# A nanobody interface with Tautonia NPr

Target, the phosphocarrier protein NPr from Tautonia: MPSDLRDPRHPAAPPGGRRRTGPPMSQDPHLARRRVEITNAYGLHLRPAEKFVGLAGRFVAEVRVRHEGREFNGKSILDLMSLAAECGTWLEVEALGPDAEAAVAALAELVAARFGEEANPAPCPPPATDPGPAGGLRP

Starting nanobody (VHH): QVQLVESGGGLVQPGGRLRLSCAASGFTSSFFIMQWYRQSPGTERELVAAIIVGYGITDYGDSVKGRFTISRDNAKTTVYLEMNSLKPEDTATYYCSATKGSKTYWGRGTQVTVSS

Modelled complex:
């Protein structure tokens, strides 16, 4: 059983996914990205998700949210609710379109403002590593 | 430095109207979000209304949807709460808040009392 397939010194080469644009440009002027951290105590629940979708909808650009290799439509409330990002989760917000930079900047600021929720939280609790119930196995 | 001053509170009969104002001073740029919260004695603060200032995107607490309207002035430094069809359960201290980045500022509150 080759467990060495998880060796980080052997990065998985992207299989022939050649969906890149044609000649390399230094930057696509209509593509923007920003990493953001969810710091709301209850994470990206319905009310923050509605604000995110509402704001994203003000821009022509497509908006995508990426987490752990999964991609979510940033203009879809159902997608963002299925993402279920908890406090402490890092996401990548990506926009593609004529107003991509403005979209990413606005959305990043909304996340930094914690969607207008509580302003003085303790740091997010560490992510739960056990699938345990409330109370955990170690107090 | 940054100060938020609420005004427009008072005593009004059920079914009446009030308009609250929140003026910000001591800050040279627009806040990203401005909000109204309210609190009755013995309860937690609850969101009444919010506006993402630069984009005019609004949010309302469920109990005030359709009755209250949040808006802002062109300078984006004053936010208003138009309250219609007021009910006794709207009686509370109303607080303005404003957020830029991760920093949130609060006003001292204005009392609204809805009573016969």
């Amino acid at each position: 059983m080759p467990s060495d397939l998880r060796d980080p010194r052997h990065p998985a080469a992207p299989p022939g996914g050649r969906r890149r644009t044609g000649p390399p440009m230094s930057q696509d002027p209509h593509l923007a990205r920003r990493r953001v951290e969810i710091t709301n105590a209850y994470g990206l629940h319905l009310r923050p998700a509605e604000k995110f979708v509402g704001l994203a909808g003000r821009f022509v650009a497509e908006v995508r949210v990426r987490h752990e290799g999964r991609e979510f439509n940033g203009k879809s409330i159902l997608d963002l609710m299925s993402l279920a990002a908890e406090c402490g989760t890092w996401l990548e917000v990506e926009a593609l379109g004529p107003d991509a930079e403005a979209a990413v900047a606005a959305l990043a600021e909304l996340v930094a403002a914690r969607f207008g929720e509580e302003a003085n939280p303790a740091p997010c609790p560490p992510p739960a590593t056990d699938p345990g119930p409330a109370g955990g196995l170690r107090p | 430095q940054v100060q938020l001053v609420e005004s427009g509170g008072g005593l009004v009969q059920p079914g009446g109207r009030l308009r609250l104002s929140c003026a910000a001073s001591g800050f040279t740029s627009s806040f990203f979000i401005m909000q109204w919260y309210r609190q009755s004695p013995g309860t937690e603060r609850e969101l009444v209304a919010a506006i993402i200032v630069g984009y005019g995107i609004t949010d309302y607490g469920d109990s005030v949807k359709g009755r209250f309207t949040i808006s802002r002035d062109n300078a984006k430094t004053t936010v208003y709460l138009e309250m219609n069809s007021l009910k006794p359960e709207d009686t509370a201290t109303y607080y303005c808040s404003a957020t830029k980045g991760s920093k949130t500022y609060w006003g001292r509150g204005t009392q609204v009392t809805v009573s016969s």

## The site

The site combined a helical face of the target with adjoining loops. Target L55, F59, A106, L110 and A113 offered nonpolar surface, bordered by basic R47, K51 and R58, acidic E109, and the loop around G116. Residues are numbered sequentially along each chain, without an antibody numbering scheme.

Every structure and binding effect described here was computed, not measured. Each mutant was built on and compared with the working design, the best one up to that point.

## CDR1 and CDR2 against the helices

The first mutant was F32V/I33V/D59N. Binder F32 had packed against target E109 and L110, I33 against target A113, F115 and G116, and D59 had formed salt bridges with target R47 and K51. The result was a large predicted loss, with no reliable pose. Shrinking the nonpolar side chains while removing a charge probably weakened both packing and electrostatic attraction.

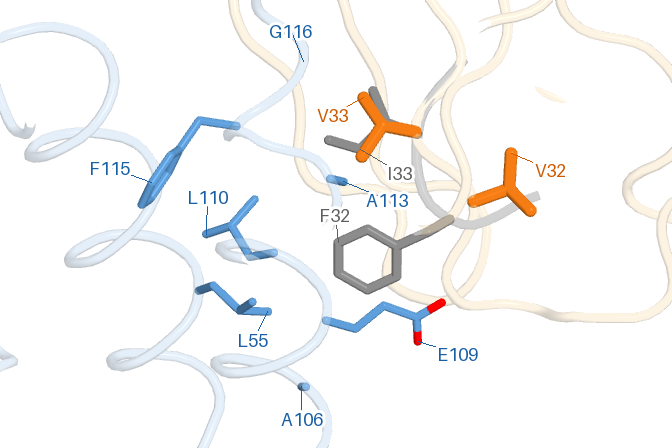
I33V and F32V laid onto the earlier pose near target E109, L110 and A113, with old side chains gray, new ones orange and target residues blue. Dashes in these pictures mark polar contacts in a single prediction; the discussion ignores those that don't recur across predictions.

In I52L/G101S, the original isoleucine had rested on target L110, and the glycine had only grazed target E109, A112 and A113. This mutant came out ahead in the prediction and became the working design. The pose shifted: binder L52 reached both target L55 and L110, S101 made a backbone hydrogen bond to target E109, and I33 lost target F115. Leucine's different branching may have suited the nonpolar patch, but neither substitution was tested alone.

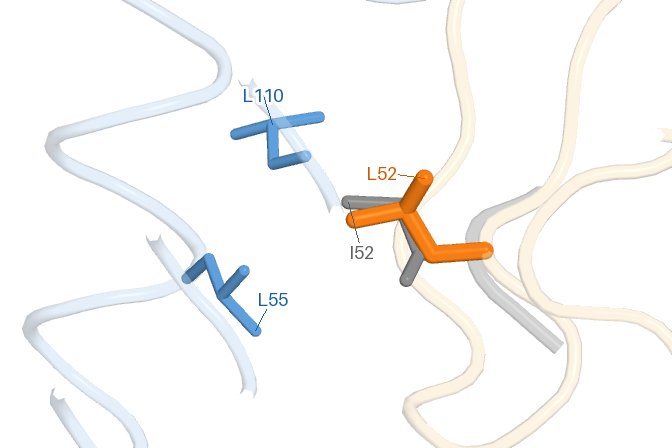
I52L beside target L55 and L110.

L52F/Y55A/K100L altered that leucine, a lysine that skimmed target E109, and binder Y55, which packed on target L55, F59 and A106 and had a backbone hydrogen bond to target R58. The calculation strongly disfavored it and found no dependable placement. Alanine could hardly replace the tyrosine ring's broad contact, and phenylalanine may have crowded position 52.

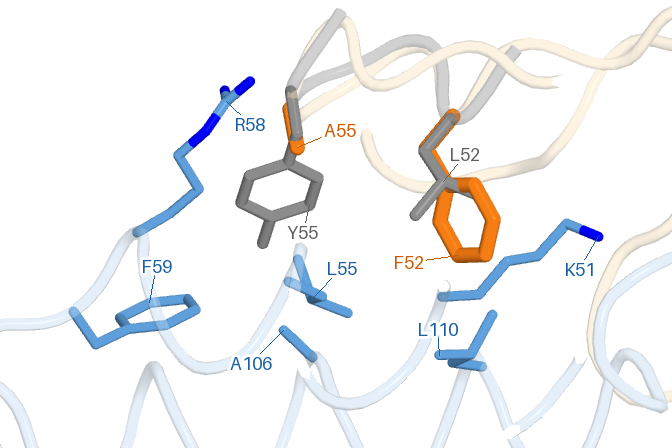
Y55A and L52F laid onto the earlier pose near target L55, R58, F59 and L110.

L52Y/S102L replaced the leucine lying on target L55 and L110, together with a serine that brushed target A112. Predicted binding was sharply reduced, and the pose became uncertain. A large ring with a polar tip may have fitted poorly against the target leucines.

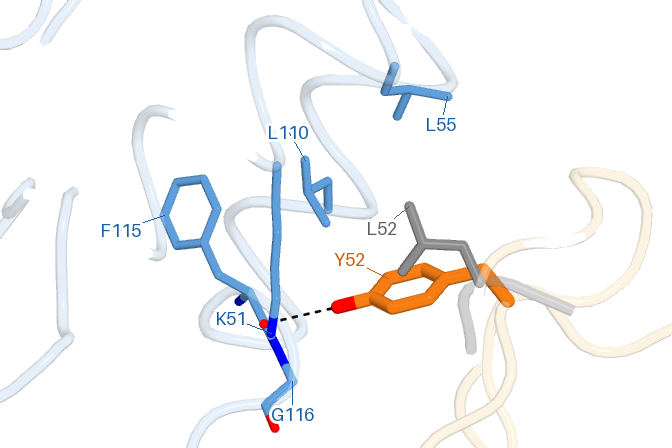
L52Y near target K51, L55 and L110.

F32Y/L52P changed the binder residues flanking target L110, of which F32 also met target E109 and L52 target L55. The modelled interface deteriorated badly, leaving no trustworthy pose. Proline could have distorted CDR2, while tyrosine's hydroxyl may have lacked room or a partner.

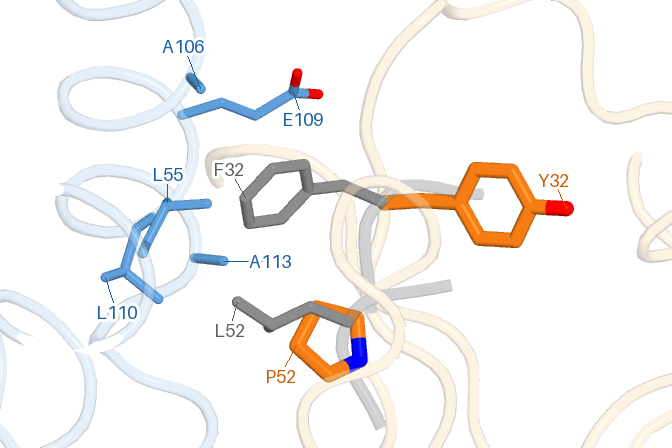
F32Y and L52P laid onto the earlier pose near target L55, E109 and L110.

L52F/K100F put aromatic rings in place of the leucine on target L55 and L110 and the lysine at the fringe of target E109. It came out far behind in the prediction, without a convincing pose. Crowding at 52 again seemed plausible, as did the loss of a positive charge near the target glutamate.

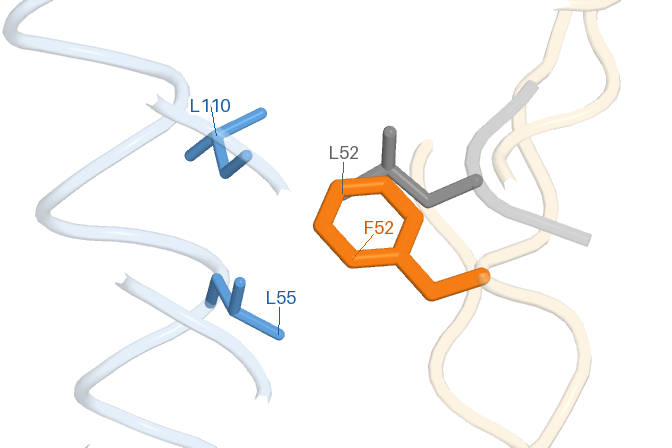
L52F beside target L55 and L110.

## CDR3 and the neighbouring loops

S30R/T99I/S102K replaced binder S30, which had no consistent contact, T99, which packed on target A113, and S102, which grazed target A112. A large predicted loss followed, and the binder could not be placed reliably. The old contacts offered little explanation.

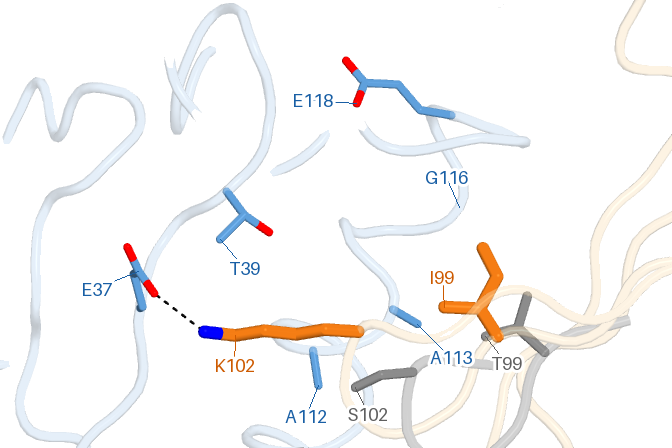
S102K and T99I near target A112, A113 and G116.

In F32Y/I57R, the phenylalanine had lain on target E109 and L110, and the isoleucine on target L55 and R58. The mutant was heavily disfavored by the calculation and had no secure pose. Arginine at 57 would have brought positive charge toward target K51 and R58, making repulsion a possible cause alongside the added hydroxyl at 32.

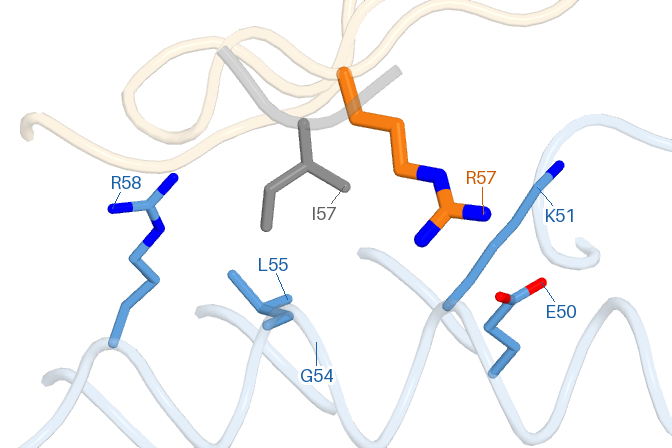
I57R near target K51, L55 and R58.

T99I/S101G/S102K changed the threonine on target A113, the serine whose backbone bonded to target E109, and the serine beside target A112. Predicted binding improved, and this became the working design. Binder I99 packed on target A113 and G116, while G101 and K102 made only marginal contact. As the pose shifted, framework R45 gained a salt bridge with target E118, and binder L52 lost target L110.

Isoleucine's larger nonpolar surface plausibly suited target A113 and G116. Since T99I and S102K had also appeared in S30R/T99I/S102K, that loss probably involved R30, or keeping serine at 101 alongside them.

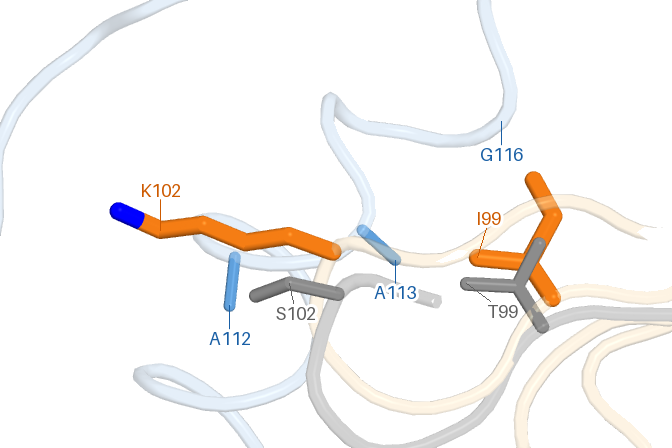
T99I and S102K near target A112, A113 and G116.

G56E/G101R/K102Y involved only light contacts: binder G56 with target R58, G101 with target E109, A112 and A113, and K102 with target A112. The prediction put it well behind. Binder Y102 now packed on target A112, but E56 and R101 stayed marginal, forming no salt bridges despite nearby opposite charges. The contacts did not explain the loss, though the glycines may have allowed useful loop conformations.

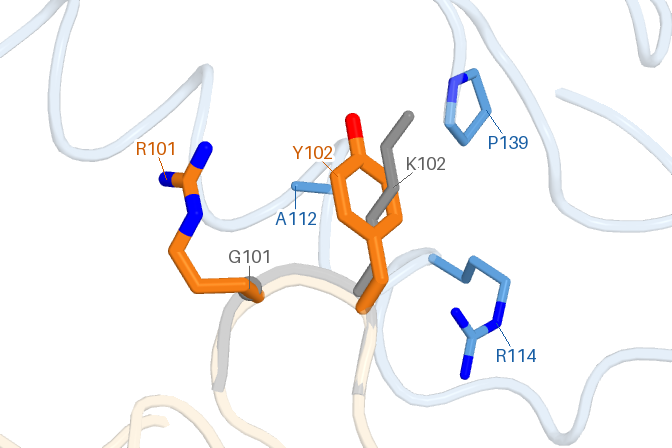
G101R and K102Y near target A112, R114 and P139.

F32L/G101L/K102S removed the ring on target E109 and L110 and altered the glycine and lysine that skirted target A112. The modelled interface deteriorated severely, and no clear pose emerged. Leucine at 32 may have been a poor match for a flat ring, and bulk at 101 may have strained CDR3.

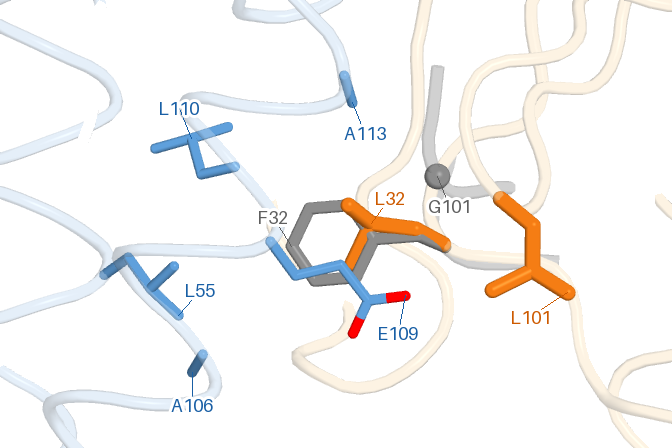
F32L and G101L laid onto the earlier pose near target E109, L110 and A113.

L52I/G54E/I99T restored the starting residues at 52, where leucine touched target L55, and 99, where isoleucine touched target A113 and G116. It also replaced binder G54, which had no steady contact. Predicted binding was greatly reduced. Binder I52 only brushed target L110, T99 kept target A113 but lost G116, and E54 found no partner, although binder W106 gained packing on target A119. Poorer packing at 52 and 99 was a likely contributor, but G54E could also have mattered.

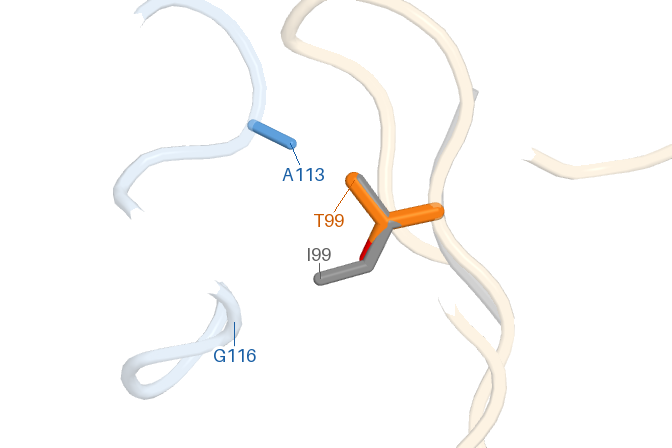
I99T beside target A113 and G116.

## CDR1 and the polar contacts

F32H/D59N changed the ring on target E109 and L110 and the aspartate paired with target R47 and K51. It produced a steep predicted loss and no credible pose. Histidine was probably less suited to nonpolar packing, and neutral asparagine could not form salt bridges.

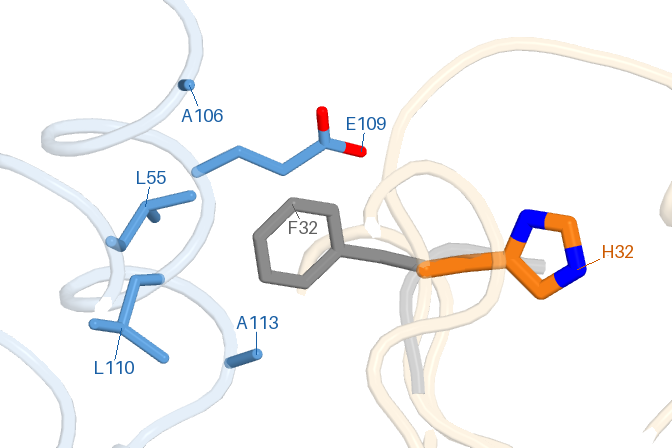
F32H laid onto the earlier pose near target E109 and L110.

F32W/D59A/G101R altered those same contacts, plus the glycine that grazed target E109, A112 and A113. The calculation disfavored it by a wide margin, with the pose unresolved. Tryptophan may have been too large, alanine gave up the charge pairing, and G101R had already featured in a large predicted loss.

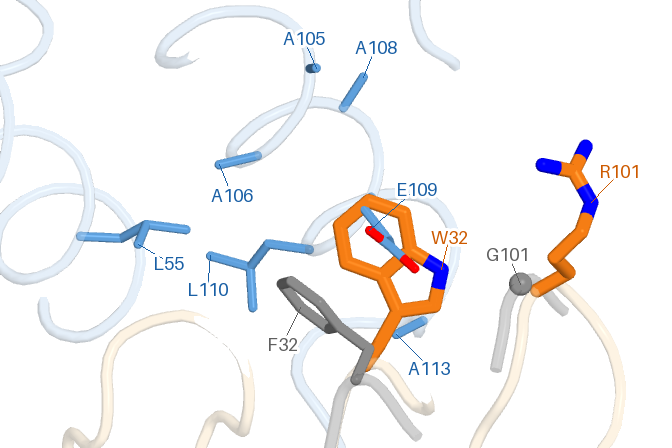
F32W and G101R laid onto the earlier pose near target A106, E109, L110 and A113.

In F32R/Q35H, the phenylalanine had covered target E109 and L110, while the glutamine had packed on target G116 and hydrogen-bonded to its backbone. This mutant fell far behind in the prediction and lacked a reliable pose. Arginine probably suited target L110 poorly despite the nearby glutamate, and histidine may not have matched glutamine's reach.

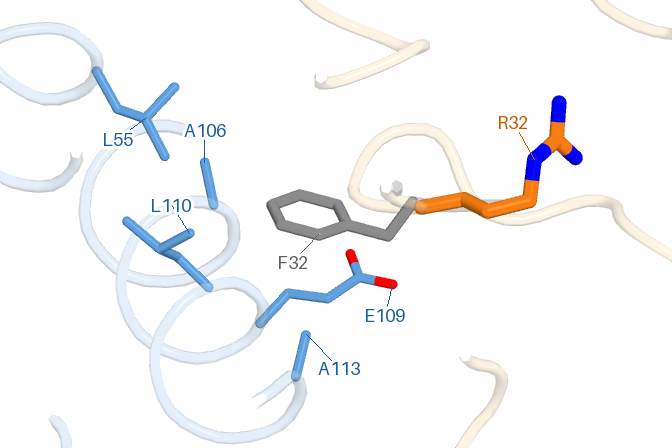
F32R laid onto the earlier pose near target E109 and L110.

## The resulting complex

The best design overall came from the T99I/S101G/S102K mutant and differed from the start by I52L/T99I/S102K. It came out far ahead of the start in the prediction, with a confidently modelled interface.

Its sequence: QVQLVESGGGLVQPGGRLRLSCAASGFTSSFFIMQWYRQSPGTERELVAAILVGYGITDYGDSVKGRFTISRDNAKTTVYLEMNSLKPEDTATYYCSAIKGKKTYWGRGTQVTVSS

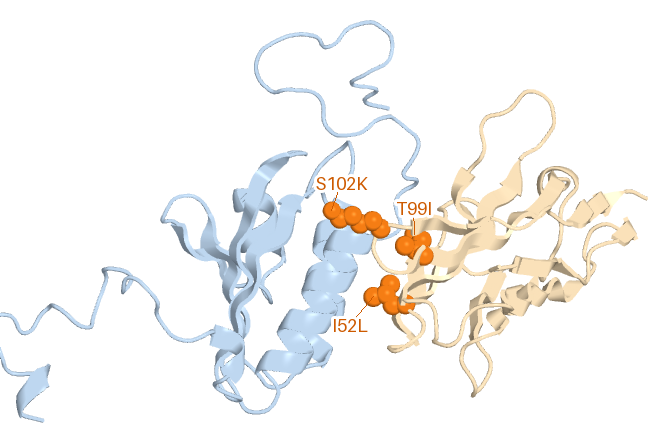
The whole final complex, with the target pale blue, the binder pale orange and side chains that differ from the start as orange spheres.

## What the target wants

The predictions favored a nonpolar core: binder F32 on target E109 and L110, L52 and I57 on target L55, the Y55 ring across target L55, F59 and A106, and I99 on target A113 and G116.

Around it they favored complementary charges, with binder D59 facing target R47 and K51, D62 facing target R47, R45 facing target E118, and K100 facing target E109. Binder Q35 supplied a hydrogen bond to the target G116 backbone, and binder Y55 and Y60 made backbone hydrogen bonds with target R58 and R47, respectively.

Large predicted losses accompanied every replacement tried for binder F32, aromatics or proline at 52, a neutral residue at 59, arginine at 57, glutamate in place of the CDR2 glycines, and bulky residues at 101. Because substitutions always came in combination, these were patterns to avoid, with no single change isolated as the cause.